The part of ClpS that this binder covers is a greasy patch with an acidic rim. Tyrosine, valine, isoleucine, methionine, leucine and phenylalanine side chains from several helices form the middle. Glutamates and aspartates surround them, and a nearby loop carries three aspartates in a row. The target is the ATP-dependent Clp protease adapter protein ClpS from Phycisphaerales, a family of adapters that hand substrates to the Clp protease. The binder is a 93-residue minibinder.

All structures and outcomes here are computed: each mutation was judged by how a structure prediction model scored the interface with and without it. Whether any of these designs binds in reality is unknown.

Target sequence: MVTAAPRSKTDTRNRTKQPRLWHVILLDDDHHTYEYVIEMMMLVFAHSIERGFEIAETVDSEGRAICLTTHLELAELKREQMTSLGPDPRMEESAGPMTVLLEPADDGDDA
Starting binder: PLKQYAGEFLIGIAAMIKEVKAELKALGEEVDEDEEEIEEVDPEAFENFKGSSPLYEVFKSQKGNPASLKRRLKALRKLYRRMKAKYEAEQAQ

In the starting model, the binder's N-terminal loop ran along the target's Asp28 to Tyr34 stretch, with Leu2 in a pocket of His32, Tyr34, Val37, Ala56 and Val59. Helix 1 and helix 3 covered Glu35 to Leu43. Helix 4 lay over Ile49 and Phe53, its basic residues facing target acids.

## Round 1: Ser53Ala, Leu55Ala, Lys86Leu

Judged against the best design so far, the starting one, Ser53Ala, Leu55Ala and Lys86Leu together were predicted to confer diminished binding, so they were dropped. Ser53 had hydrogen-bonded to the target's Glu39, Leu55 had packed against Ile38, Glu39 and Met42, and Lys86 had paired with Asp60 while resting on Tyr34. The model couldn't place the new interface reliably, so the replacement contacts can't be read. A likely factor is that all three swaps removed something useful: polarity, nonpolar bulk or positive charge.

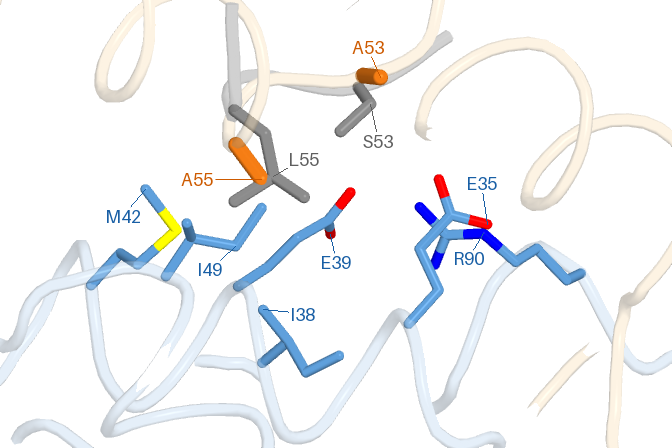
Gray old side chains and orange new ones at Leu55Ala and Ser53Ala, with blue target residues including Ile38, Glu39 and Met42. Here and below, any dashes link polar atoms that lie close in one sampled model; the text follows the consensus of the predictions, so the two can differ.

## Round 2: Leu2Lys, Leu55Thr, Gln62Asn

The variant with Leu2Lys, Leu55Thr and Gln62Asn was expected to bind the target less tightly than the best design so far, and it wasn't kept. Leu2 had filled the nonpolar pocket around Tyr34, Val37 and Val59, and its backbone had hydrogen-bonded to Asp60. Leu55 had packed on Ile38 and Met42, while Gln62 only grazed Met42 and His47. Again the predicted arrangement was too uncertain to show new contacts. Putting polar side chains at two greasy positions probably hurt, though the three changes weren't separated.

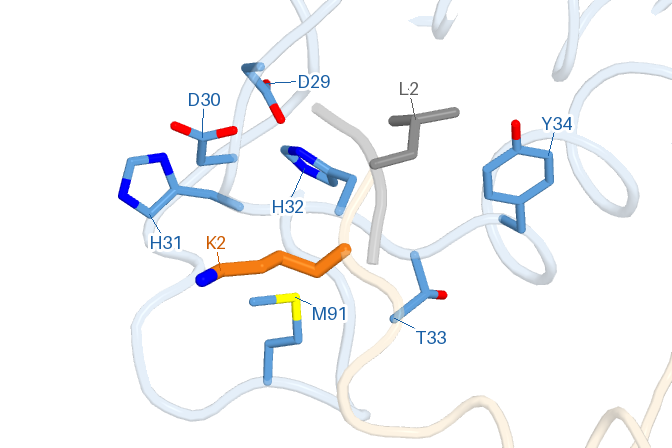
Close-up of Leu2Lys near the target's Asp30, His32, Tyr34 and Met91.

## Round 3: Ala6Lys, Ser53Tyr, Leu79Lys

Given Ala6Lys, Ser53Tyr and Leu79Lys, the model expected diminished binding, and the best design so far stayed in place. Ala6, at the start of helix 1, had only brushed the target's Glu35. Ser53 had hydrogen-bonded to Glu39, and Leu79 on helix 4 had packed against Ile49 and Phe53. No trustworthy contacts came out for the new side chains. The charge at position 79 is a plausible culprit, since it faced two nonpolar target residues.

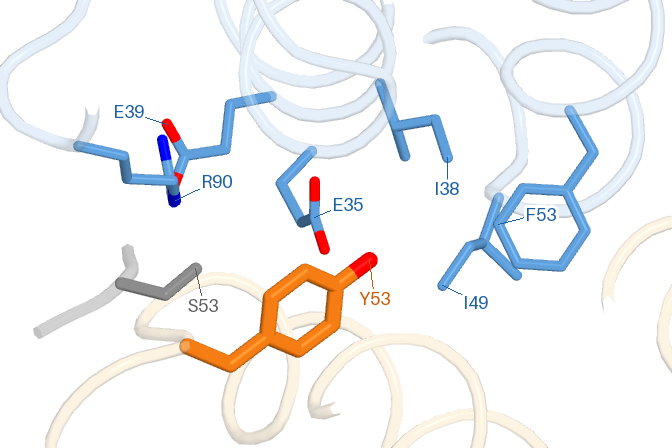
Close-up of Ser53Tyr near the target's Glu35, Ile38, Glu39 and Arg90.

## Round 4: Pro54Ser

Predicted binding affinity following Pro54Ser turned out essentially unchanged, so the mutation wasn't carried forward. Pro54 opens helix 3 and had packed on the target's Glu39 and Leu43. Ser54 instead hydrogen-bonded to Glu39 through both its side chain and its backbone. Meanwhile Ser53 lost its own bond to Glu39, and Tyr5 lost its backbone bond to Glu35 and its packing on Arg90. New contacts from Lys3, Gln4 and Phe9 to Thr33, Tyr34 and Phe53 may have balanced those losses.

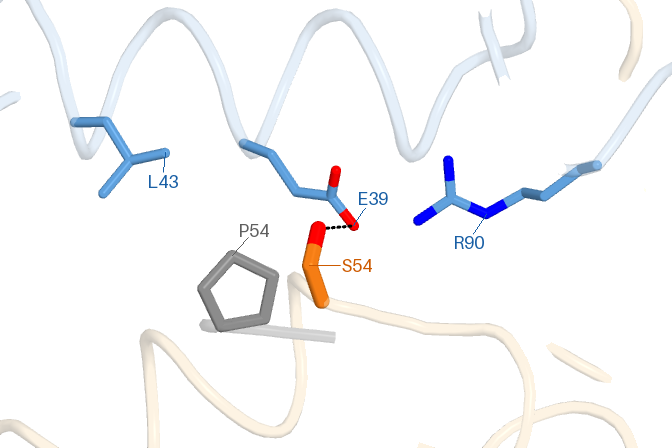
Close-up of Pro54Ser beside the target's Glu39, Leu43 and Arg90.

## Round 5: Leu2Phe, Ser53Asp, Leu55Phe

Judged against the best design so far, Leu2Phe, Ser53Asp and Leu55Phe were predicted to confer diminished binding, and none was kept. The two leucines had been packed into nonpolar parts of the target, Leu2 by Val37 and Val59 and Leu55 by Ile38 and Met42. Ser53 had bonded to Glu39. The model gave no dependable view of the replacements. One reasonable inference is that Asp53 set a negative charge near the target's negative Glu39.

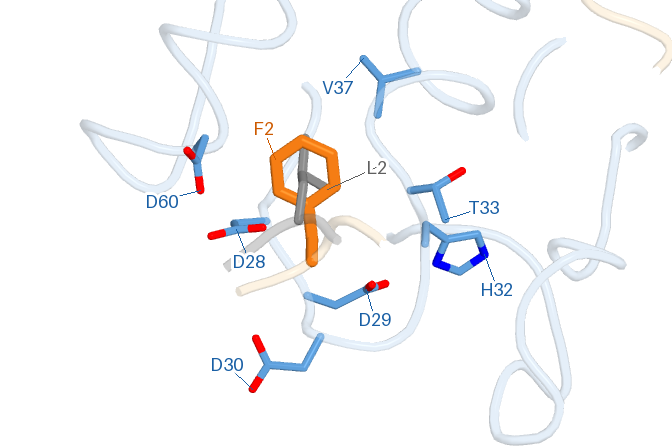
Close-up of Leu2Phe near the target's Asp30, His32, Val37 and Asp60.

## Round 6: Pro1Gly, Phe59Trp, Leu79Ile

The Pro1Gly, Phe59Trp and Leu79Ile variant was expected to bind the target much more tightly than the best design so far, and it took over that place. Pro1 had only skimmed the target's aspartates, whereas the backbone of Gly1 hydrogen-bonded to Asp30. Phe59 on helix 3 had brushed Met42, while Trp59 packed on Ile49. Ile79 kept the contacts Leu79 had with Ile49 and Phe53. The added nonpolar contact with Ile49 may have contributed, but no single mutation can claim the gain.

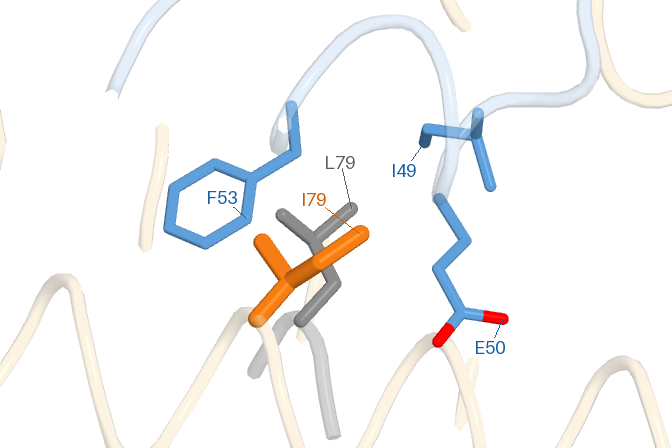
Close-up of Leu79Ile with the target's Ile49, Glu50 and Phe53.

## Round 7: Glu8Arg, Gln62Lys, Arg82Lys

Given Glu8Arg, Gln62Lys and Arg82Lys, the model expected binding about level with the best design so far, which stayed as it was. Glu8 had touched nothing on the target, and Arg8 ended up near Arg90, a like charge. Gln62 lost its faint contacts with Met42, His47 and Ser48. Lys82 did what Arg82 had done, packing on Phe53 and pairing with Glu57. That last swap preserved the positive charge, which probably explains why its contacts survived.

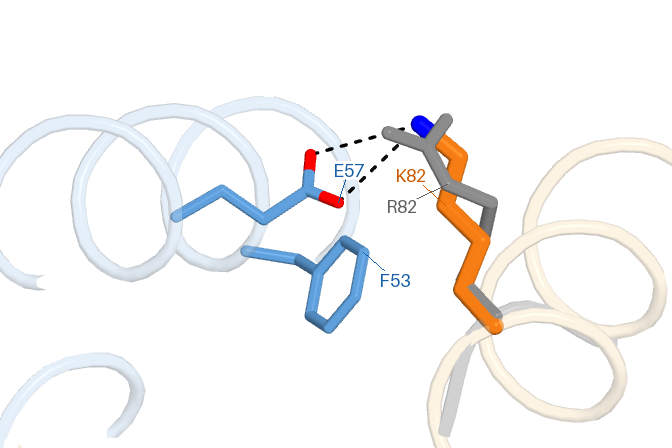
Close-up of Arg82Lys with the target's Phe53 and Glu57.

## Round 8: Asp32Glu, Asp42Lys, Arg72Asp

Predicted binding affinity following Asp32Glu, Asp42Lys and Arg72Asp turned out roughly unchanged, and the mutations were left out. Positions 32 and 42 lie in loops that stayed clear of the target before and after. Arg72, on helix 4, had also made no contact, and Asp72 merely grazed Ile49. Leu76 nearby lost its packing on Ile49, with no clear predicted cost. Residues this far from the interface would be expected to matter little.

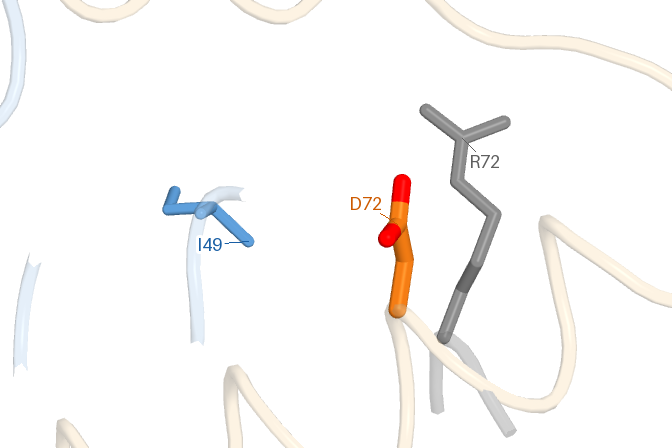
Close-up of Arg72Asp near the target's Ile49.

## Round 9: Ser53Asn, Trp59Phe, Ile79Met

Judged against the best design so far, Ser53Asn, Trp59Phe and Ile79Met were predicted to confer diminished binding, so all three were discarded. Asn53 lost the hydrogen bond to the target's Glu39, and Phe59 lost the packing on Ile49. Met79 still reached Ile49 and Phe53. Phe9, Met16 and Leu55 picked up contacts with Tyr34, Ile49 and Glu35, but these evidently didn't compensate. The lost polar and nonpolar contacts are the likeliest reasons, without showing which counted most.

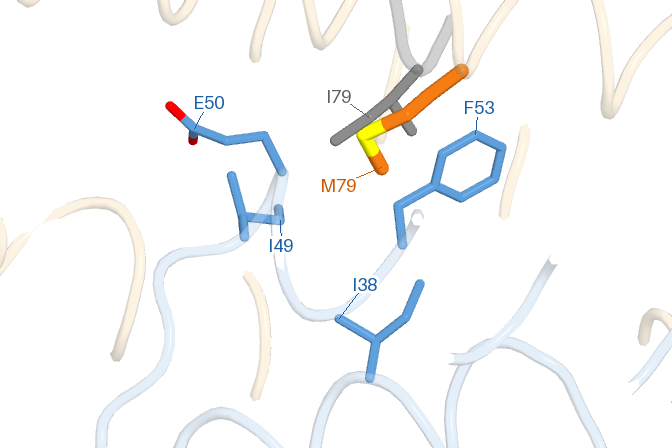
Close-up of Ile79Met with the target's Ile38, Ile49, Glu50 and Phe53.

## Round 10: Gln4Ile, Arg72Asp, Arg82Lys

The Gln4Ile, Arg72Asp and Arg82Lys variant was expected to bind the target more tightly than the best design so far, and it became the new reference. The contacts hardly explain this. Ile4 packed on the target's Tyr34 just as Gln4 had, Asp72 touched nothing, and Lys82 kept both its packing on Phe53 and its salt bridge with Glu57. A more nonpolar partner for Tyr34 might have helped, but the mutations were never tested separately.

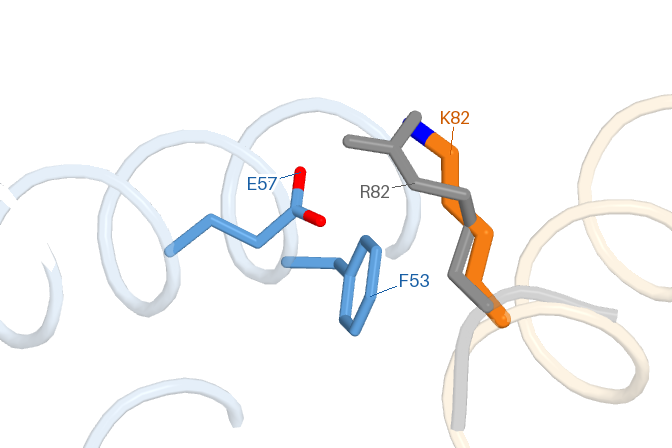
Close-up of Arg82Lys in this round, with the target's Phe53 and Glu57.

## Round 11: Glu8Arg, Val20Ala, Pro54Ser

Given Glu8Arg, Val20Ala and Pro54Ser, the model expected binding near enough unaltered, and the best design so far was retained. Positions 8 and 20, both on helix 1, made no lasting contact either way. Ser54 swapped packing on Glu39 and Leu43 for hydrogen bonds to Glu39 and Arg90. Bonds from Tyr5, Ser53 and Gln62 disappeared, while Met16, Leu55 and Trp59 gained contacts. As in round 4, polar contacts from Ser54 may have offset what was lost.

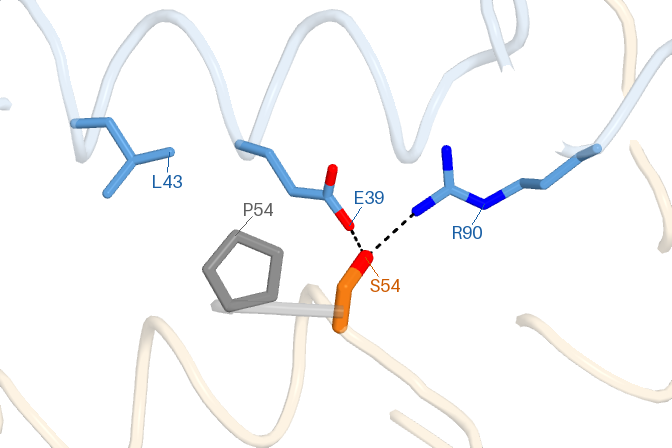
Close-up of Pro54Ser in this round, with the target's Glu39, Leu43 and Arg90.

## Round 12: Glu8Arg, Ile13Leu, Asp42Lys

Predicted binding affinity following Glu8Arg, Ile13Leu and Asp42Lys turned out lower, and the set was rejected. Arg8 now skimmed the target's Glu35 and Arg90, Leu13 lost the light touch Ile13 had on Ile49, and Lys42 stayed clear. Tyr5 and Ser53 lost hydrogen bonds to Glu35 and Glu39. Glu8Arg and Asp42Lys had each been in sets that held level, so Ile13Leu draws suspicion, but that is only an inference.

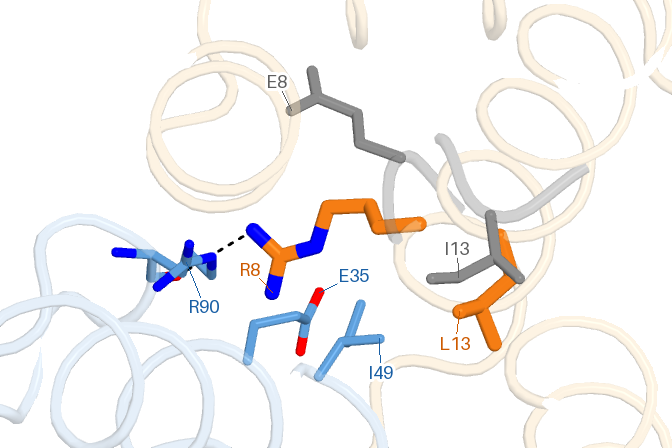
Close-up of Glu8Arg and Ile13Leu near the target's Glu35, Ile49 and Arg90.

## Round 13: Ala6Ser

Judged against the best design so far, Ala6Ser was predicted to confer no real change in binding, and Ala6 stayed. Ala6 had just brushed the target's Glu35, and Ser6 made no steady contact. The backbone of Leu2 also lost a hydrogen bond to Asp28. The small size of both side chains fits the small effect.

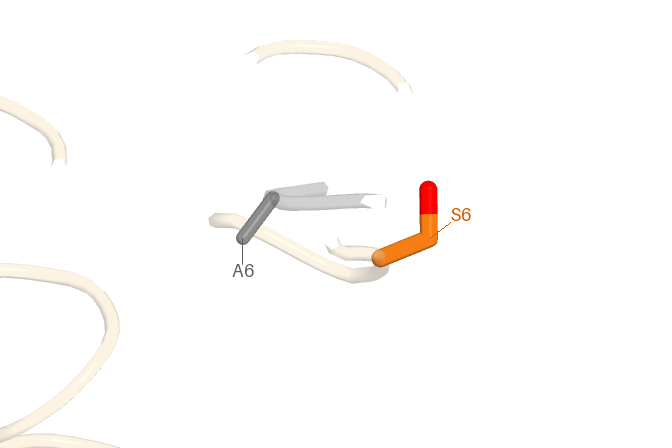
Close-up of Ala6Ser, where no target residue is close enough to be drawn.

## Round 14: Gly1Asn, Gln62Asn, Lys86Asp

The Gly1Asn, Gln62Asn and Lys86Asp variant was expected to bind the target far less tightly than the best design so far, and it was set aside. Asn1 actually gained hydrogen bonds, reaching Asp28, Asp29, Asp30 and Asp60. Asn62, however, lost the bond Gln62 made to the backbone of His47, Asp86 lost the packing on Tyr34, and Lys78 lost its salt bridge with Glu50. Placing a negative charge at position 86, on the acidic side of the target, probably did harm.

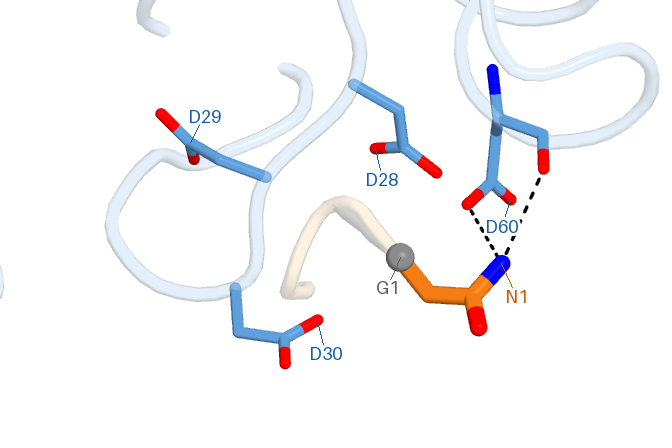
Close-up of Gly1Asn with the target's Asp28, Asp29, Asp30 and Asp60.

## Round 15: Lys3Met, Phe9Trp, Lys82Trp

Given Lys3Met, Phe9Trp and Lys82Trp, the model expected diminished binding, and the best design so far stood. Met3 kept its backbone pairing with the target's His32 and Tyr34 but lost contact with Asp30. Trp9 kept Glu35 and Ile38 and added a hydrogen bond to Glu39. Trp82 packed on Tyr34 and Phe53 but gave up the salt bridge with Glu57, and Lys78 lost its own with Glu50. Losing positive charge opposite target acids is the simplest explanation.

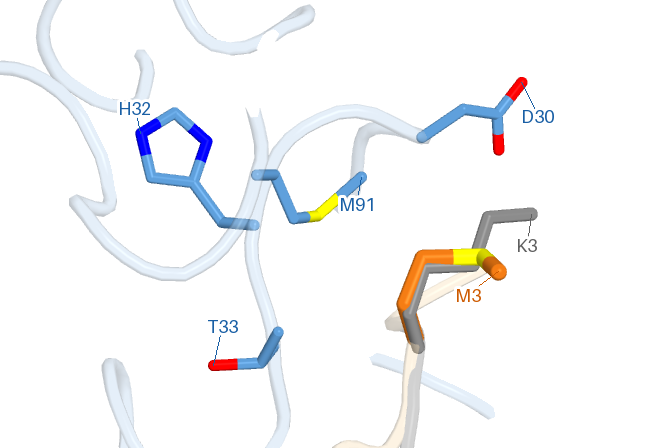
Close-up of Lys3Met near the target's Asp30, His32, Thr33 and Met91.

## Round 16: Tyr5Trp, Gln62Glu, Lys86Glu

Predicted binding affinity following Tyr5Trp, Gln62Glu and Lys86Glu turned out much lower, and none was adopted. Trp5 held on to the target's Glu35 and Arg90, so its contacts don't account for the drop. Glu62 lost the bond to the backbone of His47, and Glu86 came away from Tyr34. Leu76 lost Ile49, and Lys78 lost its salt bridge with Glu50. Reversing the charge at position 86 beside an acidic surface likely contributed.

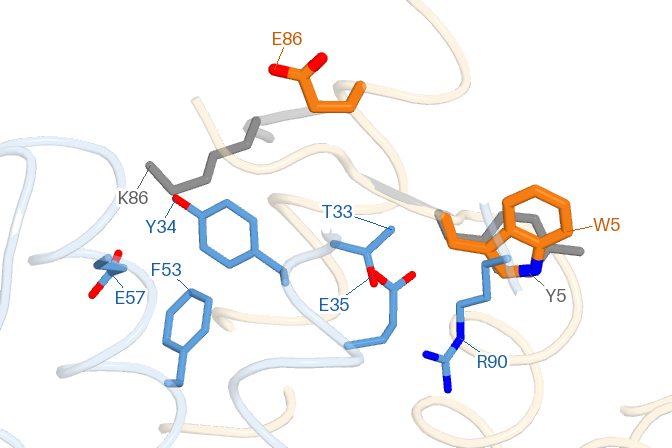
Close-up of Tyr5Trp and Lys86Glu near the target's Tyr34, Glu35, Glu57 and Arg90.

## Round 17: Tyr5Asp, Pro54Ser, Trp59Phe

Judged against the best design so far, Tyr5Asp, Pro54Ser and Trp59Phe were predicted to confer practically no change in binding, so the design was left alone. Asp5 dropped Tyr5's contacts with the target's Glu35 and Arg90. Ser54 hydrogen-bonded to Glu39 and Arg90, and Phe59 packed on Met42 and Ile49, which Trp59 had only grazed. Ser53 and Gln62 lost their bonds. The gains may have cancelled the losses; an aromatic ring remained at 59 throughout.

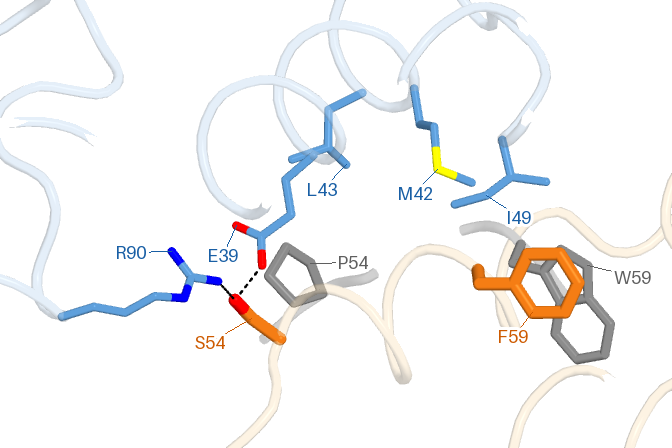
Close-up of Pro54Ser and Trp59Phe with the target's Glu39, Met42, Leu43 and Ile49.

## Round 18: Leu2Gln, Lys3Ser, Phe9His

The Leu2Gln, Lys3Ser and Phe9His variant was expected to bind the target far less tightly than the best design so far, and it was abandoned. The whole binder shifted in the model. Leu2 had packed on Tyr34, Val37, Ala56 and Val59, but Gln2 only brushed Asp30. Ser3 lost the backbone pairing with His32 and Tyr34, and His9 kept Glu35 but not Ile38. Trading nonpolar side chains for polar ones at positions 2 and 9 probably weakened the hold.

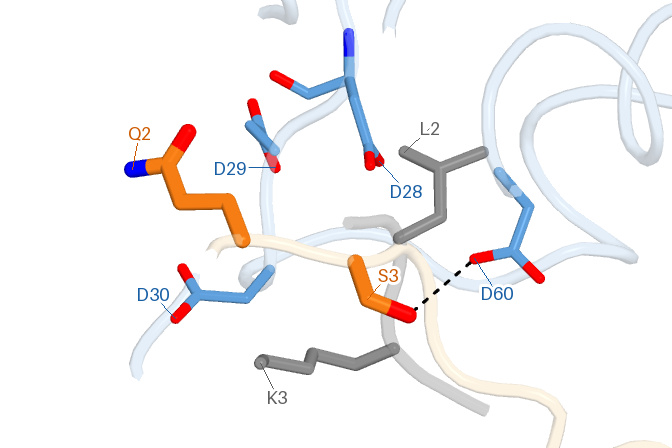
Close-up of Leu2Gln and Lys3Ser, the old binder laid onto the new pose, near the target's Asp28, Asp29, Asp30 and Asp60.

## Round 19: Ile79Val

Given Ile79Val, the model expected improved binding, and the mutation was carried forward. Ile79 had packed on the target's Ile49 and Phe53. Val79 kept both and added Glu50, while Lys3 lost its packing on Asp30. Since this was the only change, the predicted gain belongs to it. The slightly smaller nonpolar side chain may simply fit better here.

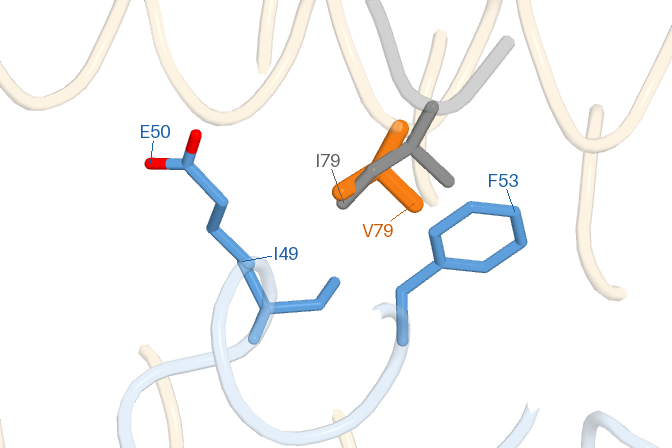
Close-up of Ile79Val with the target's Ile49, Glu50 and Phe53.

## Where the design ended up

The round 19 design was the best overall, with predicted binding much stronger than the start. It carries Pro1Gly, Gln4Ile, Phe59Trp, Arg72Asp, Leu79Val and Arg82Lys.

Final binder: GLKIYAGEFLIGIAAMIKEVKAELKALGEEVDEDEEEIEEVDPEAFENFKGSSPLYEVWKSQKGNPASLKRDLKALRKVYRKMKAKYEAEQAQ

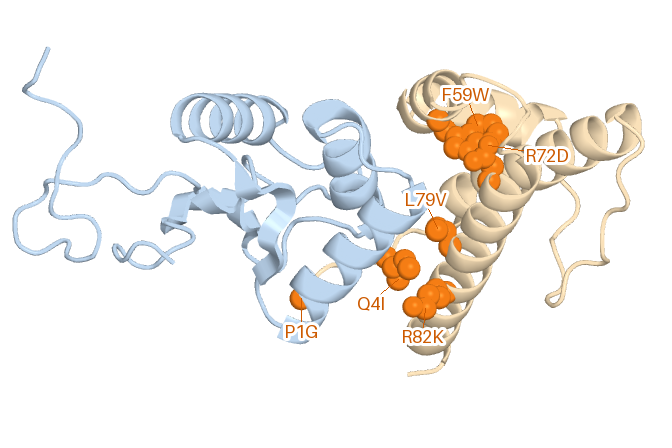
The whole final complex, target pale blue and binder pale orange, with side chains that differ from the start as orange spheres.

## What this target wants from a binder

The predictions favor nonpolar side chains over the greasy patch. Leu2 sits by Tyr34, Val37 and Val59, Phe9 by Ile38, and Leu55 by Met42 and Ile49. Every set that altered one of them fared worse, although always alongside other changes. Position 79, over Ile49 and Phe53, has the clearest evidence: valine beat isoleucine on its own, while lysine and methionine appeared only in losing sets.

Around the rim, the predictions favor positive charge. Lys78 faces Glu50 and Glu54, and Lys82 pairs with Glu57, a job arginine did equally well in the contacts. At position 86, leucine, aspartate and glutamate all came in weaker sets, the two acids in much weaker ones, so acidic side chains look best avoided there.

Some positions seem forgiving. Pro54Ser alone and Ala6Ser alone made little difference, and position 59 accepted Trp or Phe in sets that held level, though Phe also appeared in a losing one. Ser53 is less settled: each set that mutated it fared worse, yet its bond to Glu39 vanished in other rounds at no clear predicted cost. The safest reading is to keep the nonpolar core and the basic rim, and to experiment elsewhere one mutation at a time.